Redesigning a minibinder for a winged helix-turn-helix regulator

The target is a bacterial winged helix-turn-helix transcriptional regulator.

Target sequence: MLTIASRIEVMNRLGRAMADPTRSRILLSLMRKPGYPARLAHDLGLTRTNVSNHLTCLRGCGIVVAEPEGRRTRYKIADPHLSAALDALIDVTLAVDEGVPCIDECRRAL

Starting binder sequence: NNMTKKELKQDLKLIIEDLKNAFEMFQEMLKSGKASKEQLREVIEEMIFLATYIKELIAKLKAMA

Predicted starting complex, target first:
Amino acid sequence: MLTIASRIEVMNRLGRAMADPTRSRILLSLMRKPGYPARLAHDLGLTRTNVSNHLTCLRGCGIVVAEPEGRRTRYKIADPHLSAALDALIDVTLAVDEGVPCIDECRRAL
Amino acid sequence: NNMTKKELKQDLKLIIEDLKNAFEMFQEMLKSGKASKEQLREVIEEMIFLATYIKELIAKLKAMA
């Protein structure tokens, strides 16, 4: 097991994990309670295979853990600090200037 | 995206395995006698959910024939 404690690396891993609408929906579901792949797939309208692939990615980033339960596997948010941070994040409202793009246009300007 | 027949078969395989694992957990809970009434109810509800999901996927596969 390798521990990632670099603040920059942790921020980057979380950003990559959340930069996909499907992974964000899975994370929001796991914030409420630990989940099983089949329940996540059904509740979110995703394929069982698609959910498993995203959970593998989230586990690889260190964002979720796979918790064995007999022969079943249950997934949950890996760290209580991350759970608390996500809980604070979900109610954020962003105020934006009309017509000003996010991120991709900033890269083009460089 | 529309699921292909191959993708539906793969999903069906995974969900059948999920049901098998839930059933084995249920059997162990009955054998041990340590499970609470609520824990038994939860596993039974999960098995029913998985069985219903399997039925839905089978219907989708039949519709693609």

All structures and binding outcomes here are computed, and none has been measured.

What do the binder changes Asp11Ile and Ile15Tyr do?

Prediction: The variant ranks far lower than the starting design. On the binder's first helix, Asp11 hydrogen-bonds to target Thr49 and the backbone of Arg48 and Thr49, while Ile15 touches Arg48. Isoleucine's side chain cannot form those bonds, which may matter, but the variant has no reliable pose to inspect.

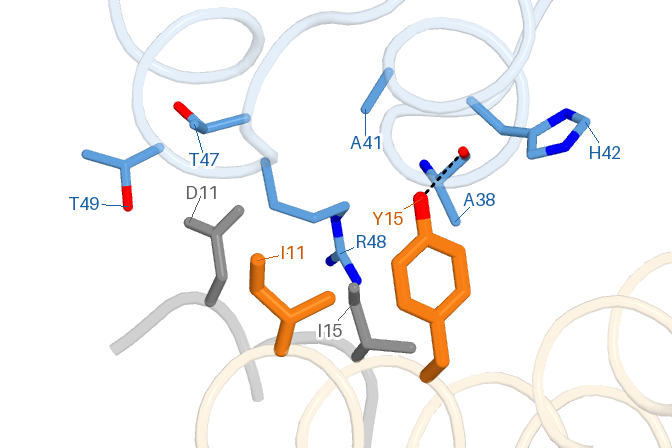
Asp11Ile and Ile15Tyr near target Thr47, Arg48 and Thr49, with old side chains gray, new ones orange and target residues blue. In every panel, a dashed line is a polar contact in that particular model; a bond that most other predictions lack is treated as absent in the text.

How about Asp18Val and Asn21Tyr, further along that helix?

Prediction: Computed binding drops sharply, and the binder's placement becomes uncertain. Valine cannot keep Asp18's salt bridge to target Arg48, and tyrosine may disrupt Asn21's hydrogen bond to the backbone of target Arg71.

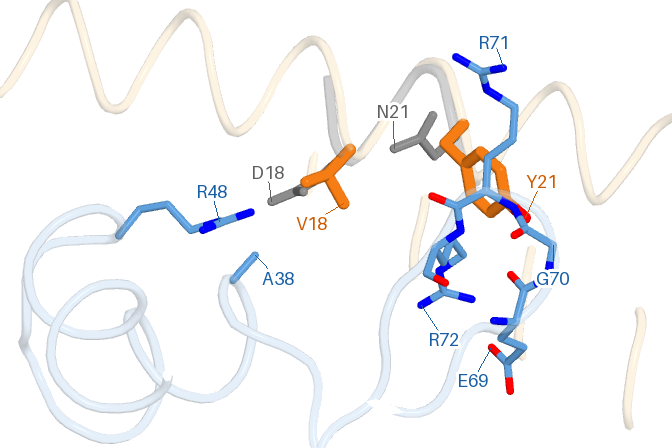
Asp18Val and Asn21Tyr overlaid on the earlier pose, near target Arg48 and Arg71.

What happens with Met3Gln and Phe49Ile?

Prediction: This pair ranks lower. Met3, in a binder loop, originally touches target Thr47, and Phe49, on the second helix, lies against target Ala38, Arg39 and His42. Isoleucine may cover that patch less well, though the new contacts cannot be assigned.

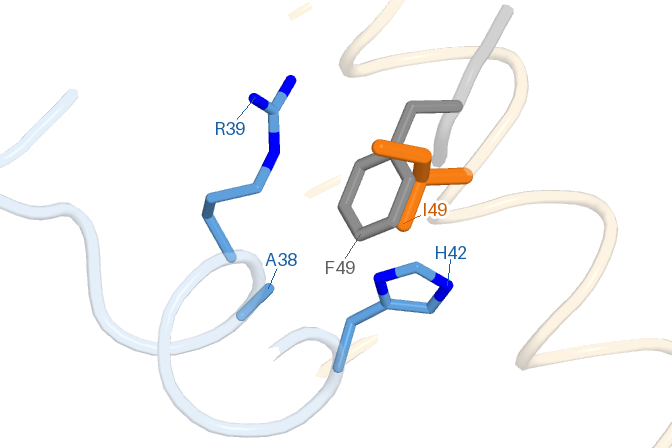
Phe49Ile beside target Ala38, Arg39 and His42.

Where do Glu46Asp and Leu50Gln leave the design?

Prediction: Computed binding goes down. Asp46 keeps the salt bridges to target Arg39 and Arg72, while Gln50 loses only leucine's faint contact with target Ala38. These contacts do little to explain the decline.

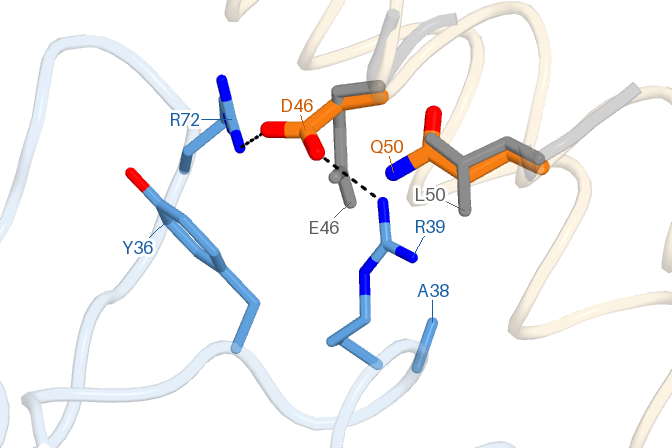
Glu46Asp and Leu50Gln near target Ala38, Arg39 and Arg72.

How does Asp11Gln fare with Glu56Lys?

Prediction: It ranks lower. Gln11 still bonds to the backbone of target Arg48 but loses the hydrogen bonds to Thr49, and binder position 56 grazes target His42 either way. Target Ala38 trades binder Tyr53 for Ile15 and Asp18, suggesting a shift in how the helices sit.

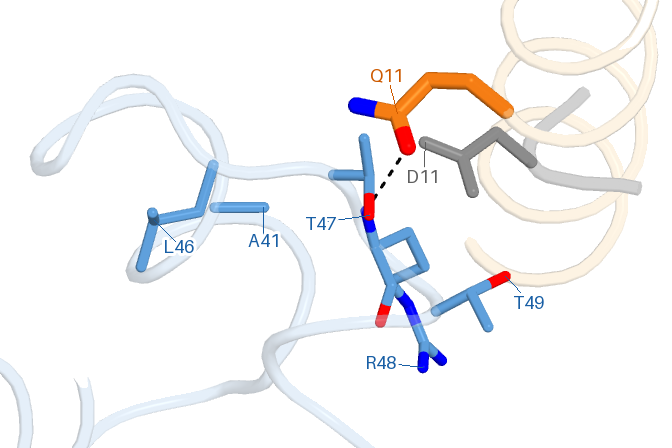
Asp11Gln beside target Thr47, Arg48 and Thr49.

What comes of Gln10Tyr and Asp18Trp?

Prediction: The variant ranks much lower, with no dependable pose. Gln10 only brushes target Thr49, so the likelier cause is exchanging Asp18's salt bridge to target Arg48 for a bulky, uncharged ring.

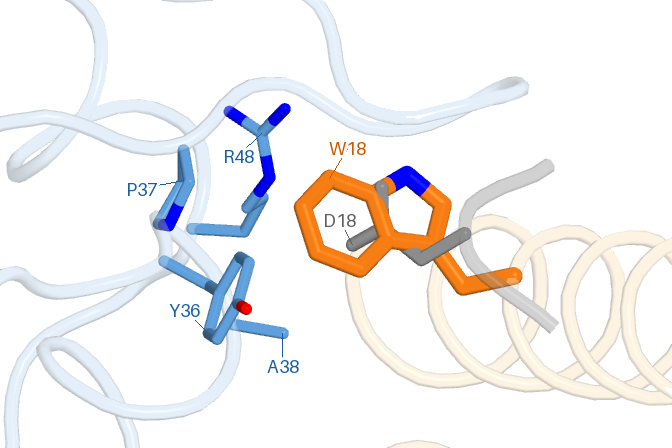
Asp18Trp near target Ala38 and Arg48.

And Phe49Trp with Glu56Val?

Prediction: Computed binding falls. Trp49 meets the same target residues as phenylalanine, but binder Tyr53 loses target Ala38 and His42, and Val56 gives up a marginal contact with His42. The larger ring may crowd its neighbor away.

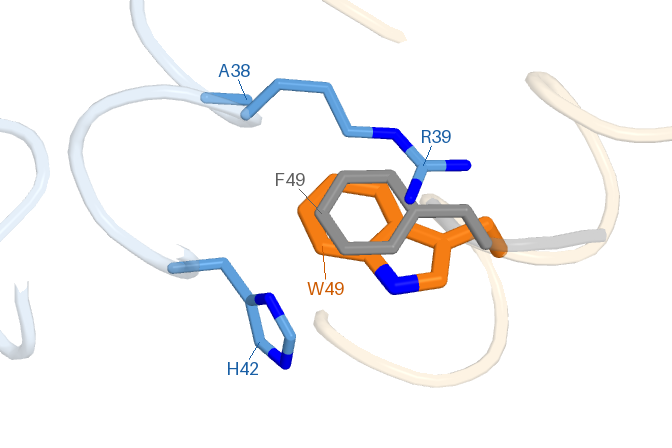
Phe49Trp against target Ala38, Arg39 and His42.

What is the effect of Ala22Arg and Glu46Lys?

Prediction: Computed binding goes down steeply. Ala22 sits at the edge of target Arg72, and Glu46 pairs with target Arg39 and Arg72. Positive side chains here probably repel those arginines, although no trustworthy pose confirms it.

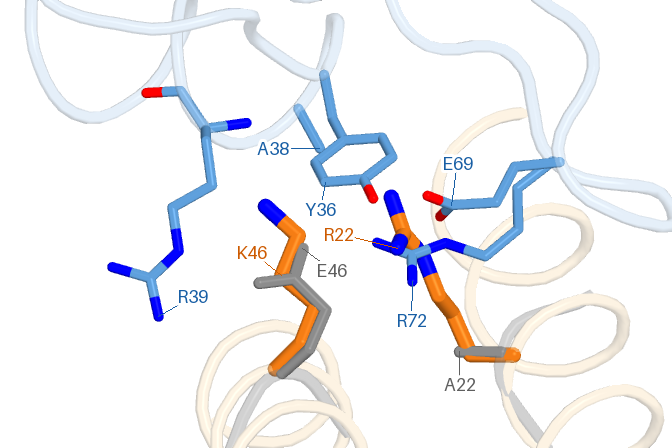
Ala22Arg and Glu46Lys overlaid on the earlier pose, near target Arg39 and Arg72.

What if Asp11Leu accompanies Phe49Trp?

Prediction: The result ranks far lower and cannot be placed reliably. Leucine's side chain offers none of Asp11's hydrogen bonds, which may compound any crowding by tryptophan near target His42.

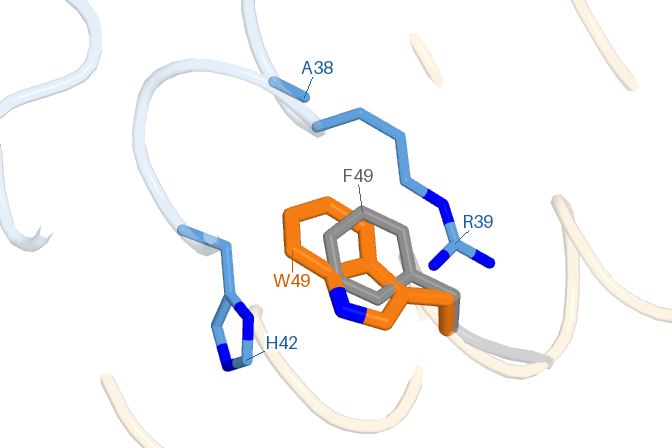
Phe49Trp overlaid on the earlier pose, beside target Ala38, Arg39 and His42.

How do Ile15Tyr and Asn21Asp perform together?

Prediction: They rank lower, so the starting design remains the current lead. Tyr15 reaches target Ala38 as well as Arg48, but Asp21 touches target Arg71 without the earlier backbone hydrogen bond. Binder Met25, Glu46 and Tyr53 also lose target Glu69, Arg72 and Ala38, respectively, which may outweigh the added contact.

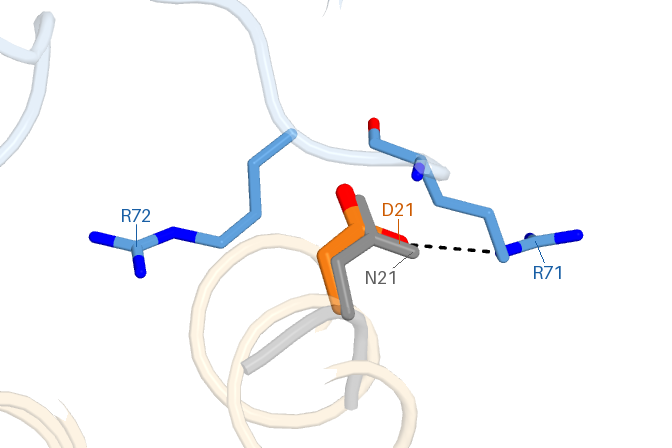
Asn21Asp near target Arg71 and Arg72.

What about Gln10Ala and Val43Ile?

Prediction: Computed binding goes up, and this variant becomes the current lead. Binder position 10 still only grazes target Thr49. On the second helix, Ile43 rests against target Arg72 where valine had no stable contact, plausibly because its extra carbon spans the gap.

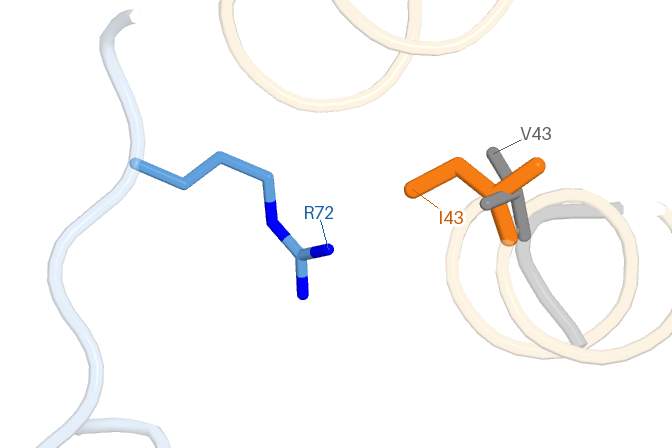
Val43Ile beside target Arg72.

How does the current lead respond to Asp11Ser and Asp18Tyr?

Prediction: The variant ranks far lower, and its pose is unresolved. Tyrosine removes the charge that pairs with target Arg48, and serine may be too short to reproduce Asp11's hydrogen bonds.

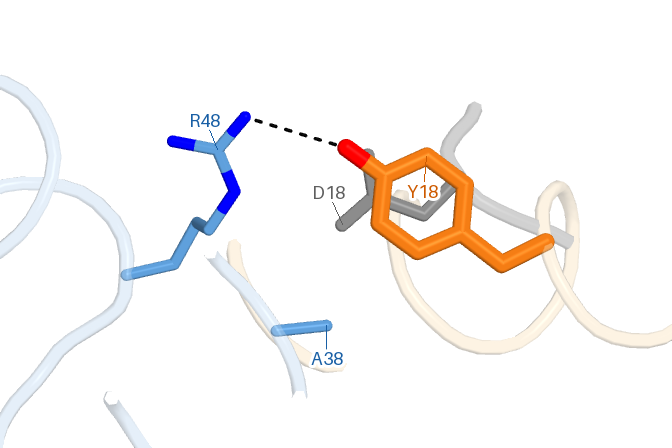
Asp18Tyr near target Ala38 and Arg48.

What follows from Ala10Gln and Lys55Ile?

Prediction: Computed binding is about unchanged, and the current lead stays. The restored Gln10 skims target Thr49 as alanine does, and binder position 55 has no lasting target contact either way. This suggests that Val43Ile drives the earlier gain, though Lys55Ile clouds the comparison.

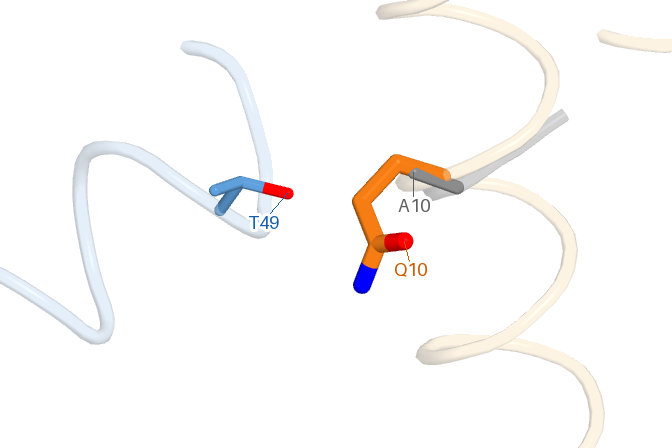
Ala10Gln beside target Thr49.

What does Asn21Asp do alongside Met25Asp?

Prediction: The pair ranks higher, and both changes join the current lead. Where Met25 simply touches target Arg72, Asp25 forms a salt bridge with it, hydrogen-bonds to the backbone of target Arg71 and Arg72, and nestles against Gly70 and Arg71. That fit seems to outweigh the loss of binder position 21's hydrogen bond to Arg71 and of Glu46's bridge to Arg72, although neither change is tested alone.

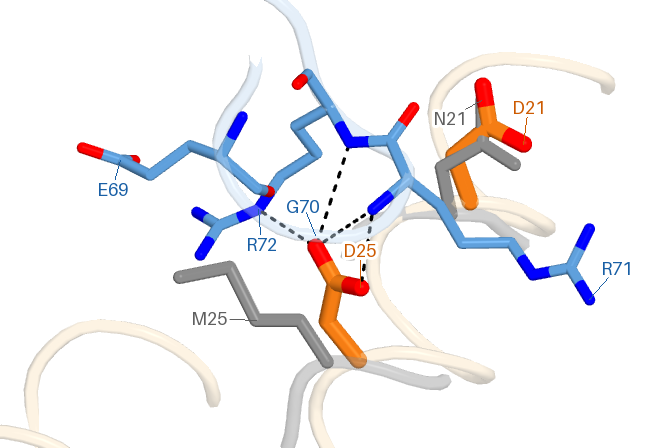
Asn21Asp and Met25Asp near target Gly70, Arg71 and Arg72.

Do Leu14Asp and Glu46Asp alter the ranking?

Prediction: It stays roughly level, and neither is kept. Asp46 regains the bridge to target Arg72, and binder Ile15 picks up target Ala38. Meanwhile Asp14 loses target Thr49, and binder Asp11 and Asp25 lose hydrogen bonds to Thr49 and Arg72, respectively. The gains and losses may cancel.

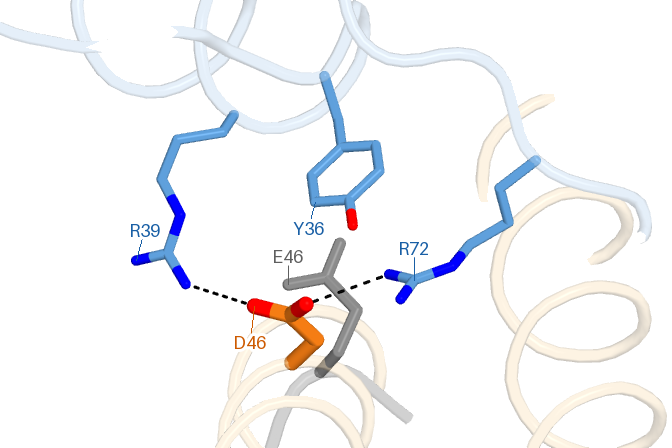
Glu46Asp near target Tyr36, Arg39 and Arg72.

How do Asp25Glu and Ile43Thr compare?

Prediction: Computed binding declines. Glu25 touches target Arg72 but lacks aspartate's salt bridge and backbone hydrogen bonds, and Thr43 loses isoleucine's contact with that arginine. Glutamate carries the same charge as aspartate, so length appears to matter at position 25.

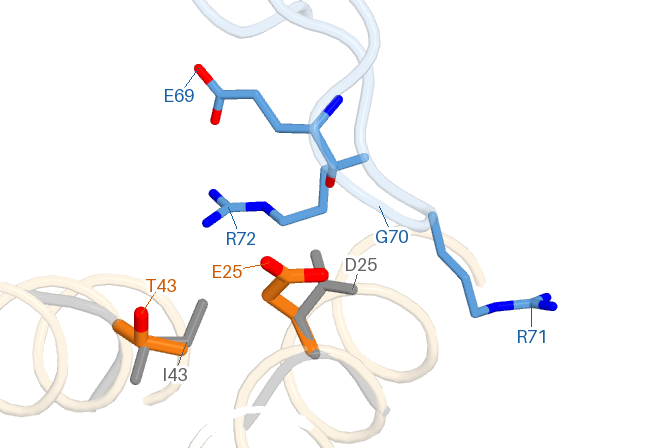
Asp25Glu and Ile43Thr near target Gly70, Arg71 and Arg72.

What happens with Asp11Asn and Ile16Lys?

Prediction: This variant ranks higher and becomes the current lead. Asn11 retains only the hydrogen bond to the backbone of target Arg48, binder position 16 has no consistent target contact before or after, and binder Ile15 gains target Ala38. The contacts do not readily explain the improvement, and neither change can be credited alone.

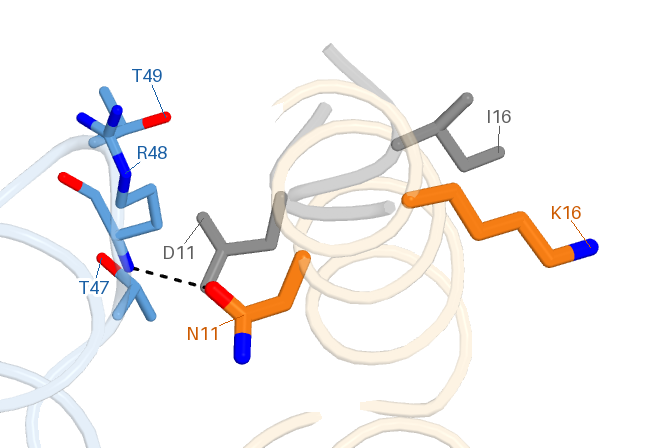
Asp11Asn and Ile16Lys with target Thr47, Arg48 and Thr49.

That variant is the best overall and ranks far higher than the start. It carries Gln10Ala, Asp11Asn, Ile16Lys, Asn21Asp, Met25Asp and Val43Ile.

Final binder sequence: NNMTKKELKANLKLIKEDLKDAFEDFQEMLKSGKASKEQLREIIEEMIFLATYIKELIAKLKAMA

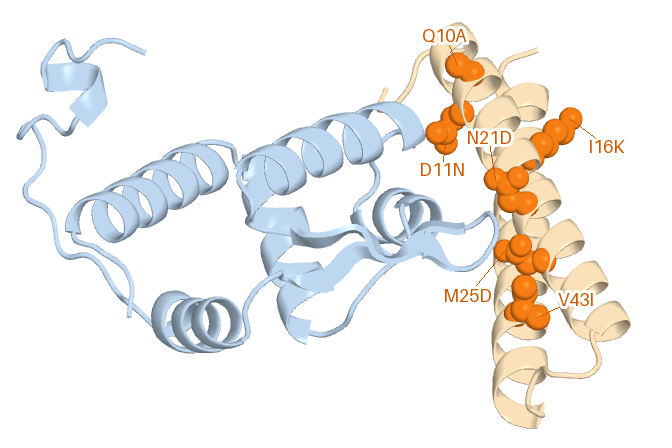
The final complex, with the target pale blue, the binder pale orange and side chains that differ from the start as orange spheres.

The predictions favor a binder that meets this target's arginines with well-placed acids: Asp18 for target Arg48, Glu24 for Arg71, Asp25 for Arg72, and an acid at position 46 for Arg39. At binder position 25, short aspartate appears especially suitable because it also reaches the backbone of the target's loop. Position 11 seems to prefer a compact hydrogen-bonding side chain, asparagine or aspartate, beside the backbone of target Arg48.

Around these polar contacts, the favored design sets binder Ile43 against target Arg72, Leu14 and Ile15 against Arg48, and the rings of Phe49 and Tyr53 against His42. Because the changes come in pairs, individual effects remain inferences. Still, the predictions argue against uncharged replacements for binder Asp18, hydrophobic residues at 11, tyrosine at 15, positive charges at 22 and 46, and exchanging Phe49 for isoleucine or tryptophan.